The target was Immunity protein 26, from Paenibacillaceae.

Target sequence, possibly one domain of the protein: MGISKKNRRKIIRQGKVFYWYVNPDYDDAGKIKVHILSEDKKFIVAYEIGQVSRMGKSPYLVVIGQEFNGYSLQRTGYIRAWTPAWDDFPATPLLVGKIIDWCYSEKQEIVLVDWKGELISGV

Starting minibinder: QKRLSRRELILLRYQYYNEYVRRNGLRYPGEEPVDGEEASAASEASYEAALADLTAEFKELARKYLQ

This is the structural model for those sequences.
């Protein structure tokens, strides 16, 4: 990261510089995801665009970096957590800002899901 | 008949909204301004209103091409 500028955009939020871009994720069935990274690379997340349009499914975010308010300790891999239901069909800087704000917000409960987006039972 | 995949529509919508925002001098708060043009941060509300108008239009287009 940090060398491709073709689709990379810059936004200042939470007093920090972030970069974001939209790409197919060919390691995940070619799903279109927005990726958001802080300049210091402590915040790194990925979000599949268009999750909220699916009835009966809660959207989720993949947390790759260490910065995530409410669950940042003792990880050996990525976590996946339910998100609010944002208007997420277009990939826009508005959506990016909402993702950043939510990730840094005080949260009462973090609901973890597996790679299929299904609840991790008993955890 | 030309049908666009869901992935193609998501990418097309991304491009379409970016172009619309650029042409209308809108800029999301916190994005760097483009040199020379006053694309001063539109309020979040006016930015959202513009995108909402285009969202409705684009959903009709997507319905036609996804189905």
């Amino acid at each position: 990261m940090g060398i491709s500028k073709k689709n990379r955009r810059k936004i200042i939020r939470q007093g920090k510089v972030f970069y974001w871009y939209v790409n197919p994720d060919y390691d995940d069935a070619g799903k279109i995801k927005v990726h958001i990274l802080s300049e210091d690379k402590k915040f790194i997340v990925a979000y599949e665009i268009g999750q909220v349009s699916r009835m009966g499914k809660s959207p989720y975010l993949v947390v790759i970096g260490q910065e995530f308010n409410g669950y940042s300790l003792q990880r050996t891999g990525y976590i996946r957590a339910w998100t609010p239901a944002w208007d997420d069909f277009p990939a826009t800087p508005l959506l990016v800002g909402k993702i950043i704000d939510w990730c840094y917000s005080e949260k009462q409960e973090i609901v973890l899901v597996d790679w299929k987006g299904e609840l991790i039972s008993g955890v | 008949q030309k049908r666009l995949s869901r992935r193609e529509l998501i990418l097309l919508r991304y491009q379409y909204y970016n172009e619309y925002v650029r042409r209308n001098g809108l800029r999301y708060p916190g994005e760097e301004p483009v040199d020379g043009e006053e694309a001063s941060a539109a309020s979040e509300a006016s930015y959202e209103a513009a995108l909402a108008d285009l969202t409705a239009e684009f959903k009709e287009l997507a319905r036609k091409y996804l189905q």

All structures and binding outcomes described here were computed, not measured.

## Design 1: Leu11Glu/Tyr28Val

In the binder's first helix, Leu11 rested against target Ile32. Binder loop residue Tyr28 contacted target Ile11, Pro93 and Leu94 and hydrogen-bonded to target Arg13. Predictions suggested that the pair made the binder less potent than the starting design, which remained the incumbent. No reliable binding arrangement emerged. Glutamate suits a hydrocarbon surface poorly, and valine lacks tyrosine's reach and hydroxyl, so either could have been responsible.

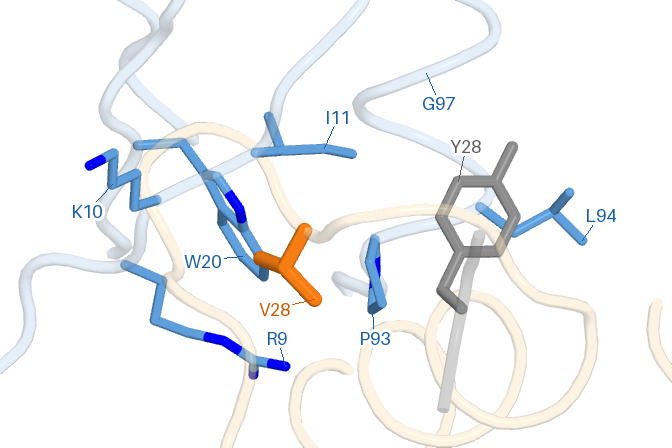
Tyr28Val overlaid on the earlier pose near target Ile11, Pro93 and Leu94, with the old side chain gray, the new one orange and target residues blue. Dashes in these pictures mark polar contacts in a single prediction; a bond that most other predictions lack is treated as absent in the text.

## Design 2: Tyr47Asp

Tyr47, in the binder's second helix, lay against target Pro93. With aspartate there, predicted affinity worsened, and the mutation was dropped. The model could not place the binder with confidence. Aromatic rings pair well with proline, whereas a short carboxylate probably left that surface uncovered.

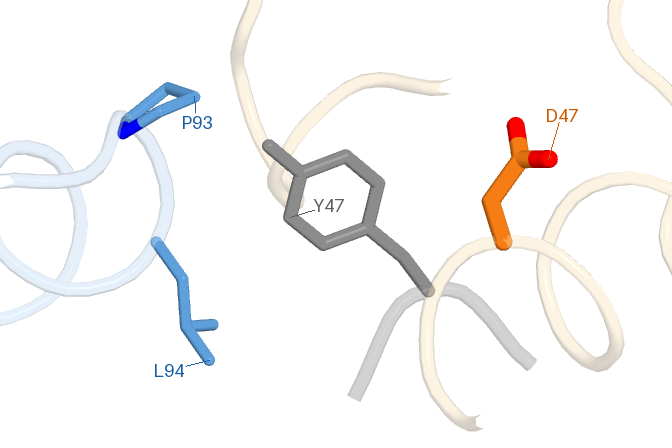
Tyr47Asp overlaid on the earlier pose beside target Pro93 and Leu94.

## Design 3: Leu9Ile/Tyr17Phe

In the binder's first helix, Leu9 had no consistent partner and Tyr17 touched target Pro90. The computed verdict was better, and this design became the incumbent. Binder Ile9 grazed target Phe89, and binder Phe17 settled against target Thr92. Both may have improved the nonpolar fit, though their contributions were not separated.

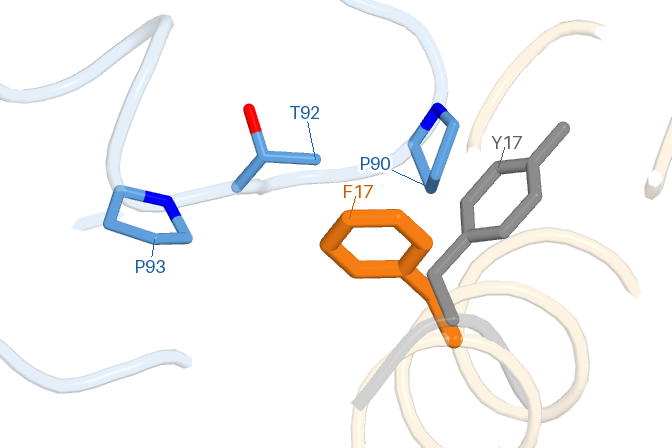
Tyr17Phe with target Pro90, Thr92 and Pro93.

## Design 4: Tyr14Phe/Gly30Asn

Binder Tyr14, in the first helix, hydrogen-bonded to target Arg9 and nestled against target Trp20, Val22 and Ala91. Binder loop residue Gly30 made a backbone hydrogen bond with target Ile12. The pair was predicted to bind far less tightly and was discarded. Its placement was uncertain. Phenylalanine lacks the hydrogen-bonding hydroxyl, and asparagine may have disfavored a loop shape accessible to glycine.

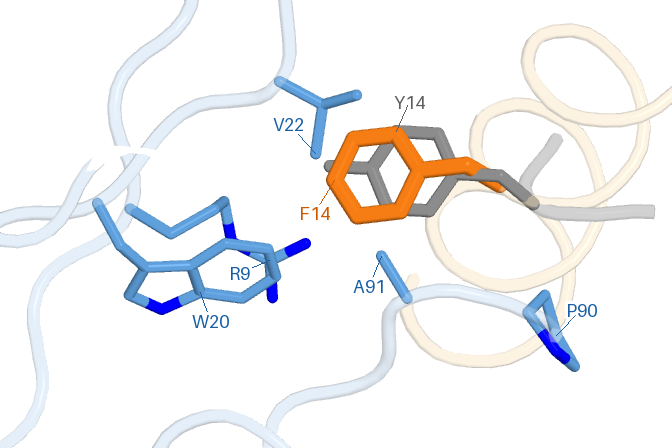
Tyr14Phe among target Arg9, Trp20, Val22 and Ala91.

## Design 5: Pro29Met/Glu31Phe

In the binder's loop, Pro29 brushed target Ile11, while Glu31 formed a salt bridge with target Arg9 and touched target Ile11 and Pro93. Modelling indicated a much less potent binder, so the incumbent stood. No dependable complex was found. Losing the charge pair, proline's rigidity or both could explain this.

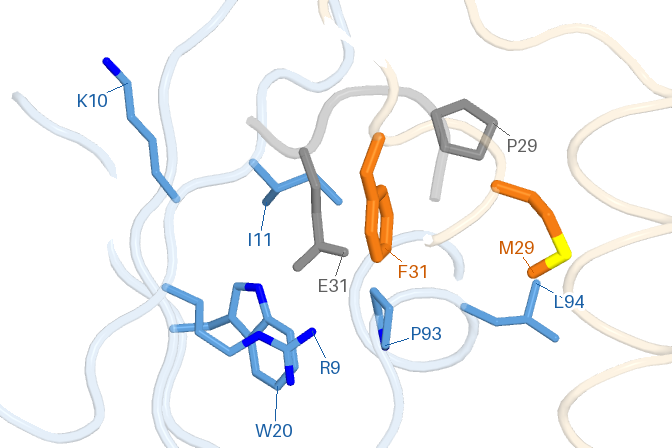
Pro29Met/Glu31Phe overlaid on the earlier pose near target Arg9, Ile11 and Pro93.

## Design 6: Glu31Val

Binder Glu31, the salt-bridge partner of target Arg9, was now changed alone. Predicted affinity fell steeply, and valine was rejected. The binder's position was unresolved. Valine could offer nonpolar contact but no negative charge, suggesting that the salt bridge helped secure the loop.

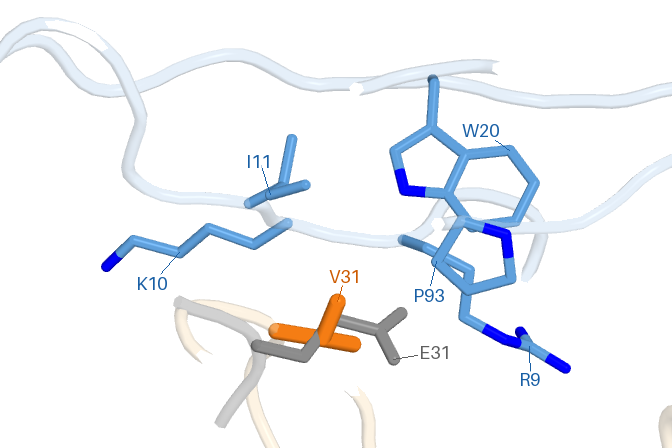
Glu31Val near target Arg9, Ile11 and Pro93.

## Design 7: Glu31Ala/Glu48Gln

Binder Glu31 was replaced alongside second-helix Glu48, which touched target Leu94 and formed a salt bridge with target Lys98. The computed call was far worse, and neither mutation was kept. No convincing arrangement appeared. Losing the charge at binder position 31 might have sufficed, leaving the effect of glutamine unknown.

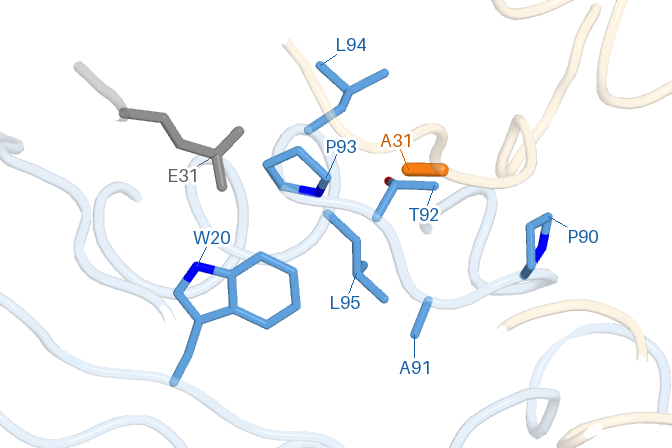
Glu31Ala overlaid on the earlier pose, with target Trp20, Pro93 and Leu94.

## Design 8: Arg6Leu/Leu11Ile

Binder Arg6, in the first helix, hydrogen-bonded to target Ser53 and the backbone of target Gly50, despite the nearby positive charge of target Arg54. Binder Leu11 touched target Ile32. The pair was expected to bind much less tightly and was set aside. Its contacts could not be assigned reliably. Leucine removed any repulsion but also the side-chain hydrogen bonding, and branched isoleucine may have fitted differently.

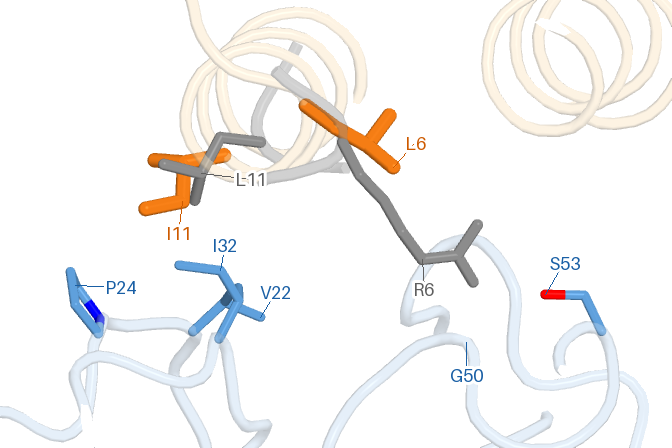
Arg6Leu/Leu11Ile with target Ile32, Gly50 and Ser53.

## Design 9: Tyr47Leu/Glu48Asn

Binder Tyr47 covered target Pro93 and Leu94, while binder Glu48 met target Leu94 and Lys98. By prediction, these mutations left the binder far less potent, and the incumbent held. No trustworthy pose resulted. Leucine may have been an inadequate substitute for a flat ring, and neutral asparagine could not retain the salt bridge.

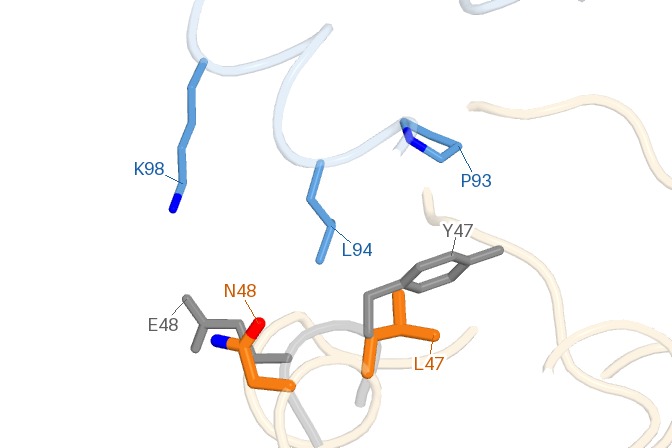
Tyr47Leu/Glu48Asn beside target Pro93, Leu94 and Lys98.

## Design 10: Arg7Gln/Thr55Ile

Binder Arg7, in the first helix, hydrogen-bonded to the backbone of target Ala29 and Gly30 and leaned on target Gly30 and Ile32. Binder Thr55, in the second helix, had no regular contact. Predicted affinity improved, and both mutations were adopted.

Binder Gln7 kept the packing without the hydrogen bonds, and binder Ile55 lightly touched target Asp87 and Phe89. Binder Glu48 also came near the like-charged target Asp87. These contacts did not clearly explain the gain.

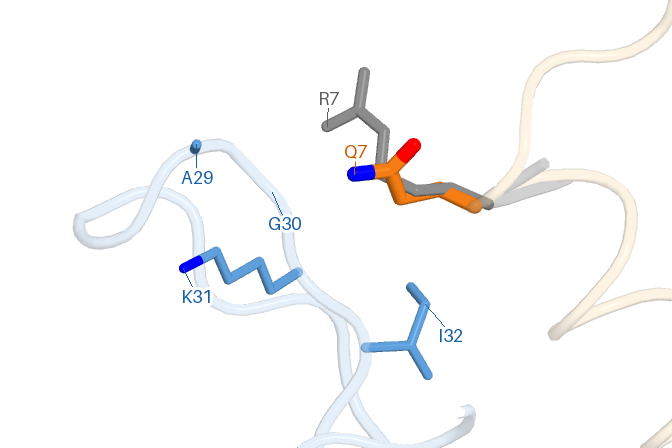
Arg7Gln with target Ala29, Gly30 and Ile32.

## Design 11: Arg13Tyr/Leu51Gln

Binder Arg13, in the first helix, lay against target Phe89 and Pro90. Binder Leu51, in the second, touched target Pro90 and Thr92. The modelled verdict was far worse, so both mutations were abandoned. The complex was poorly defined. A rigid tyrosine may have crowded the target's loop, or glutamine may have been too polar for it.

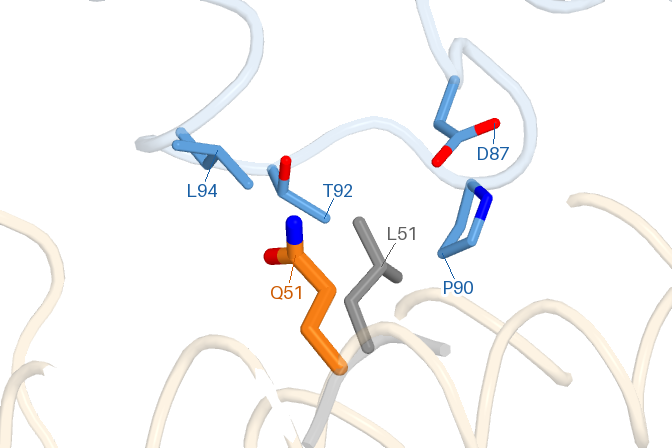
Leu51Gln overlaid on the earlier pose near target Pro90 and Thr92.

## Design 12: Tyr14Phe/Glu32Trp

Binder Tyr14 still engaged target Arg9, Trp20, Val22 and Ala91, while binder loop residue Glu32 lay along target Lys10 in a salt bridge. Binding was computed to be much less tight, and the incumbent stayed. No firm placement emerged. A second steep loss with Tyr14Phe suggested that the hydroxyl mattered, but each time another mutation could have been the cause.

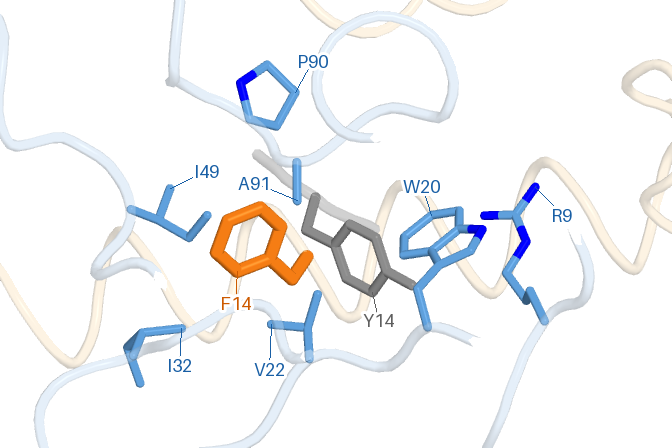
Tyr14Phe surrounded by target Arg9, Trp20, Val22 and Ala91.

## Design 13: Arg6Met/Phe17His

Binder Arg6 hydrogen-bonded to the backbone of target Gly50, close to target Arg54, and binder Phe17 rested on target Pro90 and Thr92. Predictions pointed to a far less potent binder, which was not retained. Its pose was unreliable. Methionine, like leucine earlier, could not reproduce arginine's hydrogen bonding, and histidine offered a smaller, more polar ring. Either might have mattered.

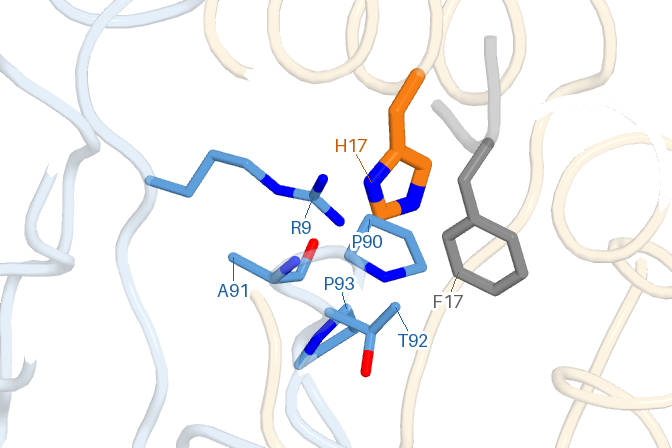
Phe17His near target Pro90 and Thr92.

## Design 14: Arg13Ala

Binder Arg13, lying against target Phe89 and Pro90, was cut back to alanine. Predicted affinity improved greatly, and this design became the incumbent.

Binder Ala13 still touched target Phe89, now joined by Phe58 and Ala62 from the binder's second helix. Binder Lys59 gained a salt bridge with target Asp87, and binder Glu48 no longer sat near that acid. These changes apparently outweighed losing the salt bridge from binder Glu32 to target Lys10 and the contact of binder Leu51 with target Pro90. Removing bulk probably let both helices close around target Phe89, which a tyrosine would also have hindered.

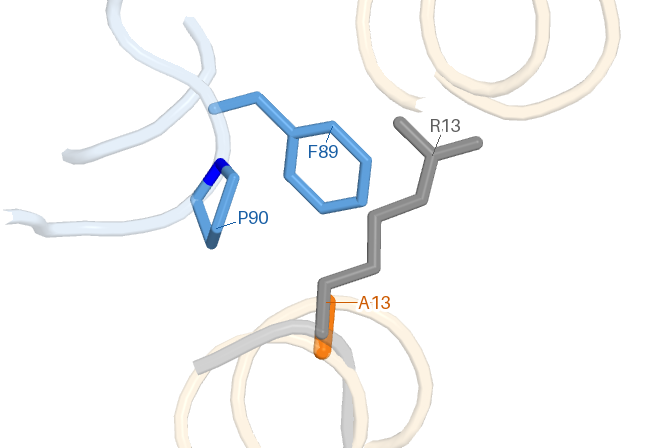
Arg13Ala beside target Phe89 and Pro90.

## Design 15: Val34Glu

Binder loop residue Val34 had no lasting contact with the target. The computed call was no real difference, and valine stayed. Glutamate found no partner either, presumably lying too far from the interface for its charge to matter.

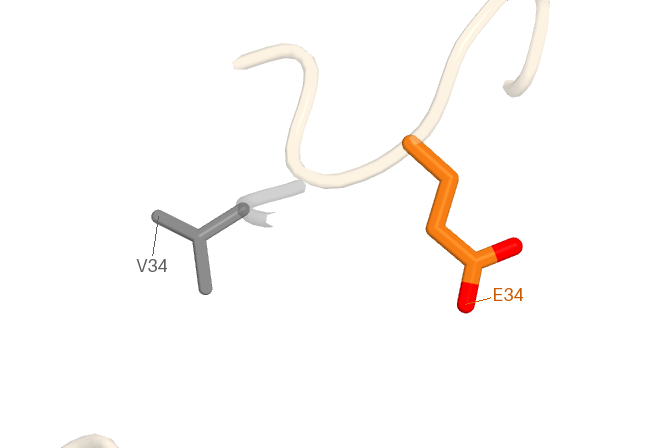
Val34Glu, with the old binder overlaid on the new pose and no target residue close enough to draw.

## Design 16: Ser5Thr

Binder Ser5, just before the first helix, made no consistent target contact. The mutant was predicted to bind about as tightly, and the incumbent was kept. Threonine also stayed clear of the target, so its extra methyl group probably had little to act on.

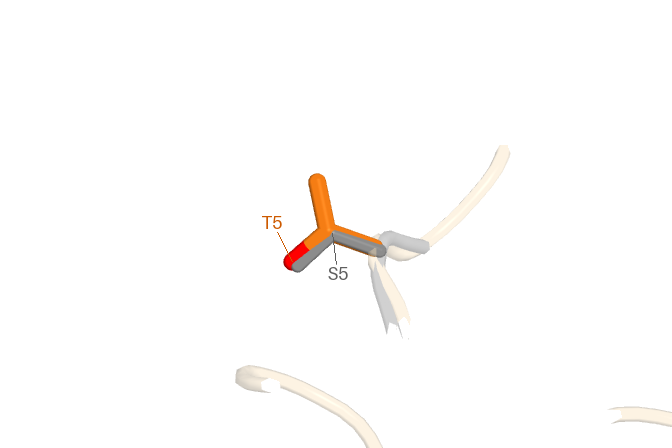
Ser5Thr, with no target residue near enough to show.

## Design 17: Glu31Val/Phe58Leu

Binder Glu31 paired with target Arg9 and touched target Pro93, while binder Phe58 contacted target Phe89 and Pro90. Modelling suggested a less potent binder, and the pair was rejected.

Binder Val31 touched target Ile11 without a salt bridge, and binder Leu58 reached only target Pro90. Binder Ile55 shifted from target Asp87 to Pro90, and binder Lys59 met target Phe89, while binder Ile9 and Tyr47 lost target Phe89 and Leu94, respectively. Unlike design 6, this one kept a defined pose, perhaps thanks to the intervening mutations. The missing charge probably still hurt, and the lost aromatic contact may have contributed.

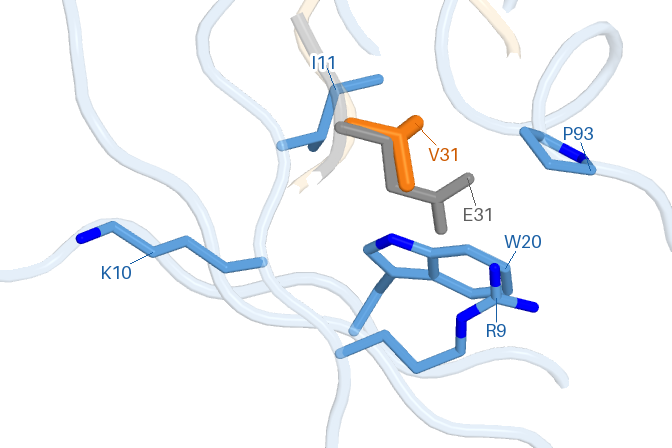
Glu31Val with target Arg9, Ile11 and Pro93.

## What the predictions favored

Design 14 was the best overall, carrying Arg7Gln/Leu9Ile/Arg13Ala/Tyr17Phe/Thr55Ile. It was predicted to bind far better than the start, with a confidently modelled interface.

Final sequence: QKRLSRQEIILLAYQYFNEYVRRNGLRYPGEEPVDGEEASAASEASYEAALADLIAEFKELARKYLQ

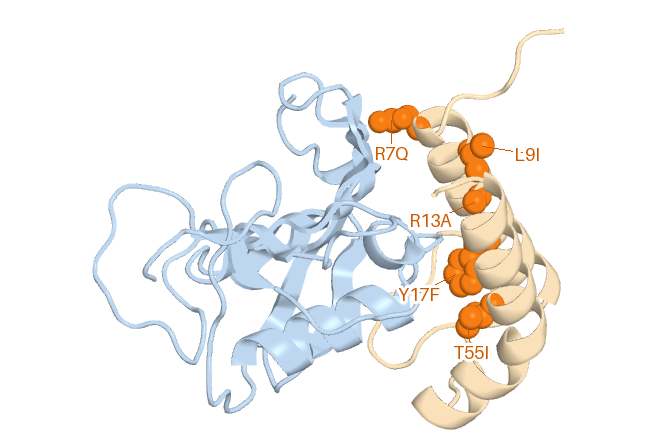
The final complex, with the target pale blue, the binder pale orange and side chains differing from the start as orange spheres.

The predictions favored nonpolar enclosure of target Phe89 and Pro90, with a small residue at binder position 13 and support from binder Ile9, Ile10, Phe17, Phe58 and Ala62. Binder Lys59 complemented neighboring target Asp87. Target Pro93 and Leu94 suited aromatic partners, supplied by binder Tyr28 and Tyr47, while binder Ile10 and Leu11 covered target Ile32.

The target's basic strand residues favored acids and hydrogen-bonding groups. Target Arg9 engaged binder Glu31, Tyr14 and Asn18, and target Arg13 engaged binder Glu44 and Tyr28. Binder Gly30 and Glu32 added backbone hydrogen bonds along that strand.

Single mutations argued most directly against a bulky arginine at binder position 13, a nonpolar replacement for binder Glu31 and a short acid in place of binder Tyr47. Keeping binder Arg6, Tyr14, Tyr28 and Glu48 also appeared prudent, although that evidence came only from paired mutations. Binder positions 5 and 34 tolerated the changes tried, with no predicted benefit.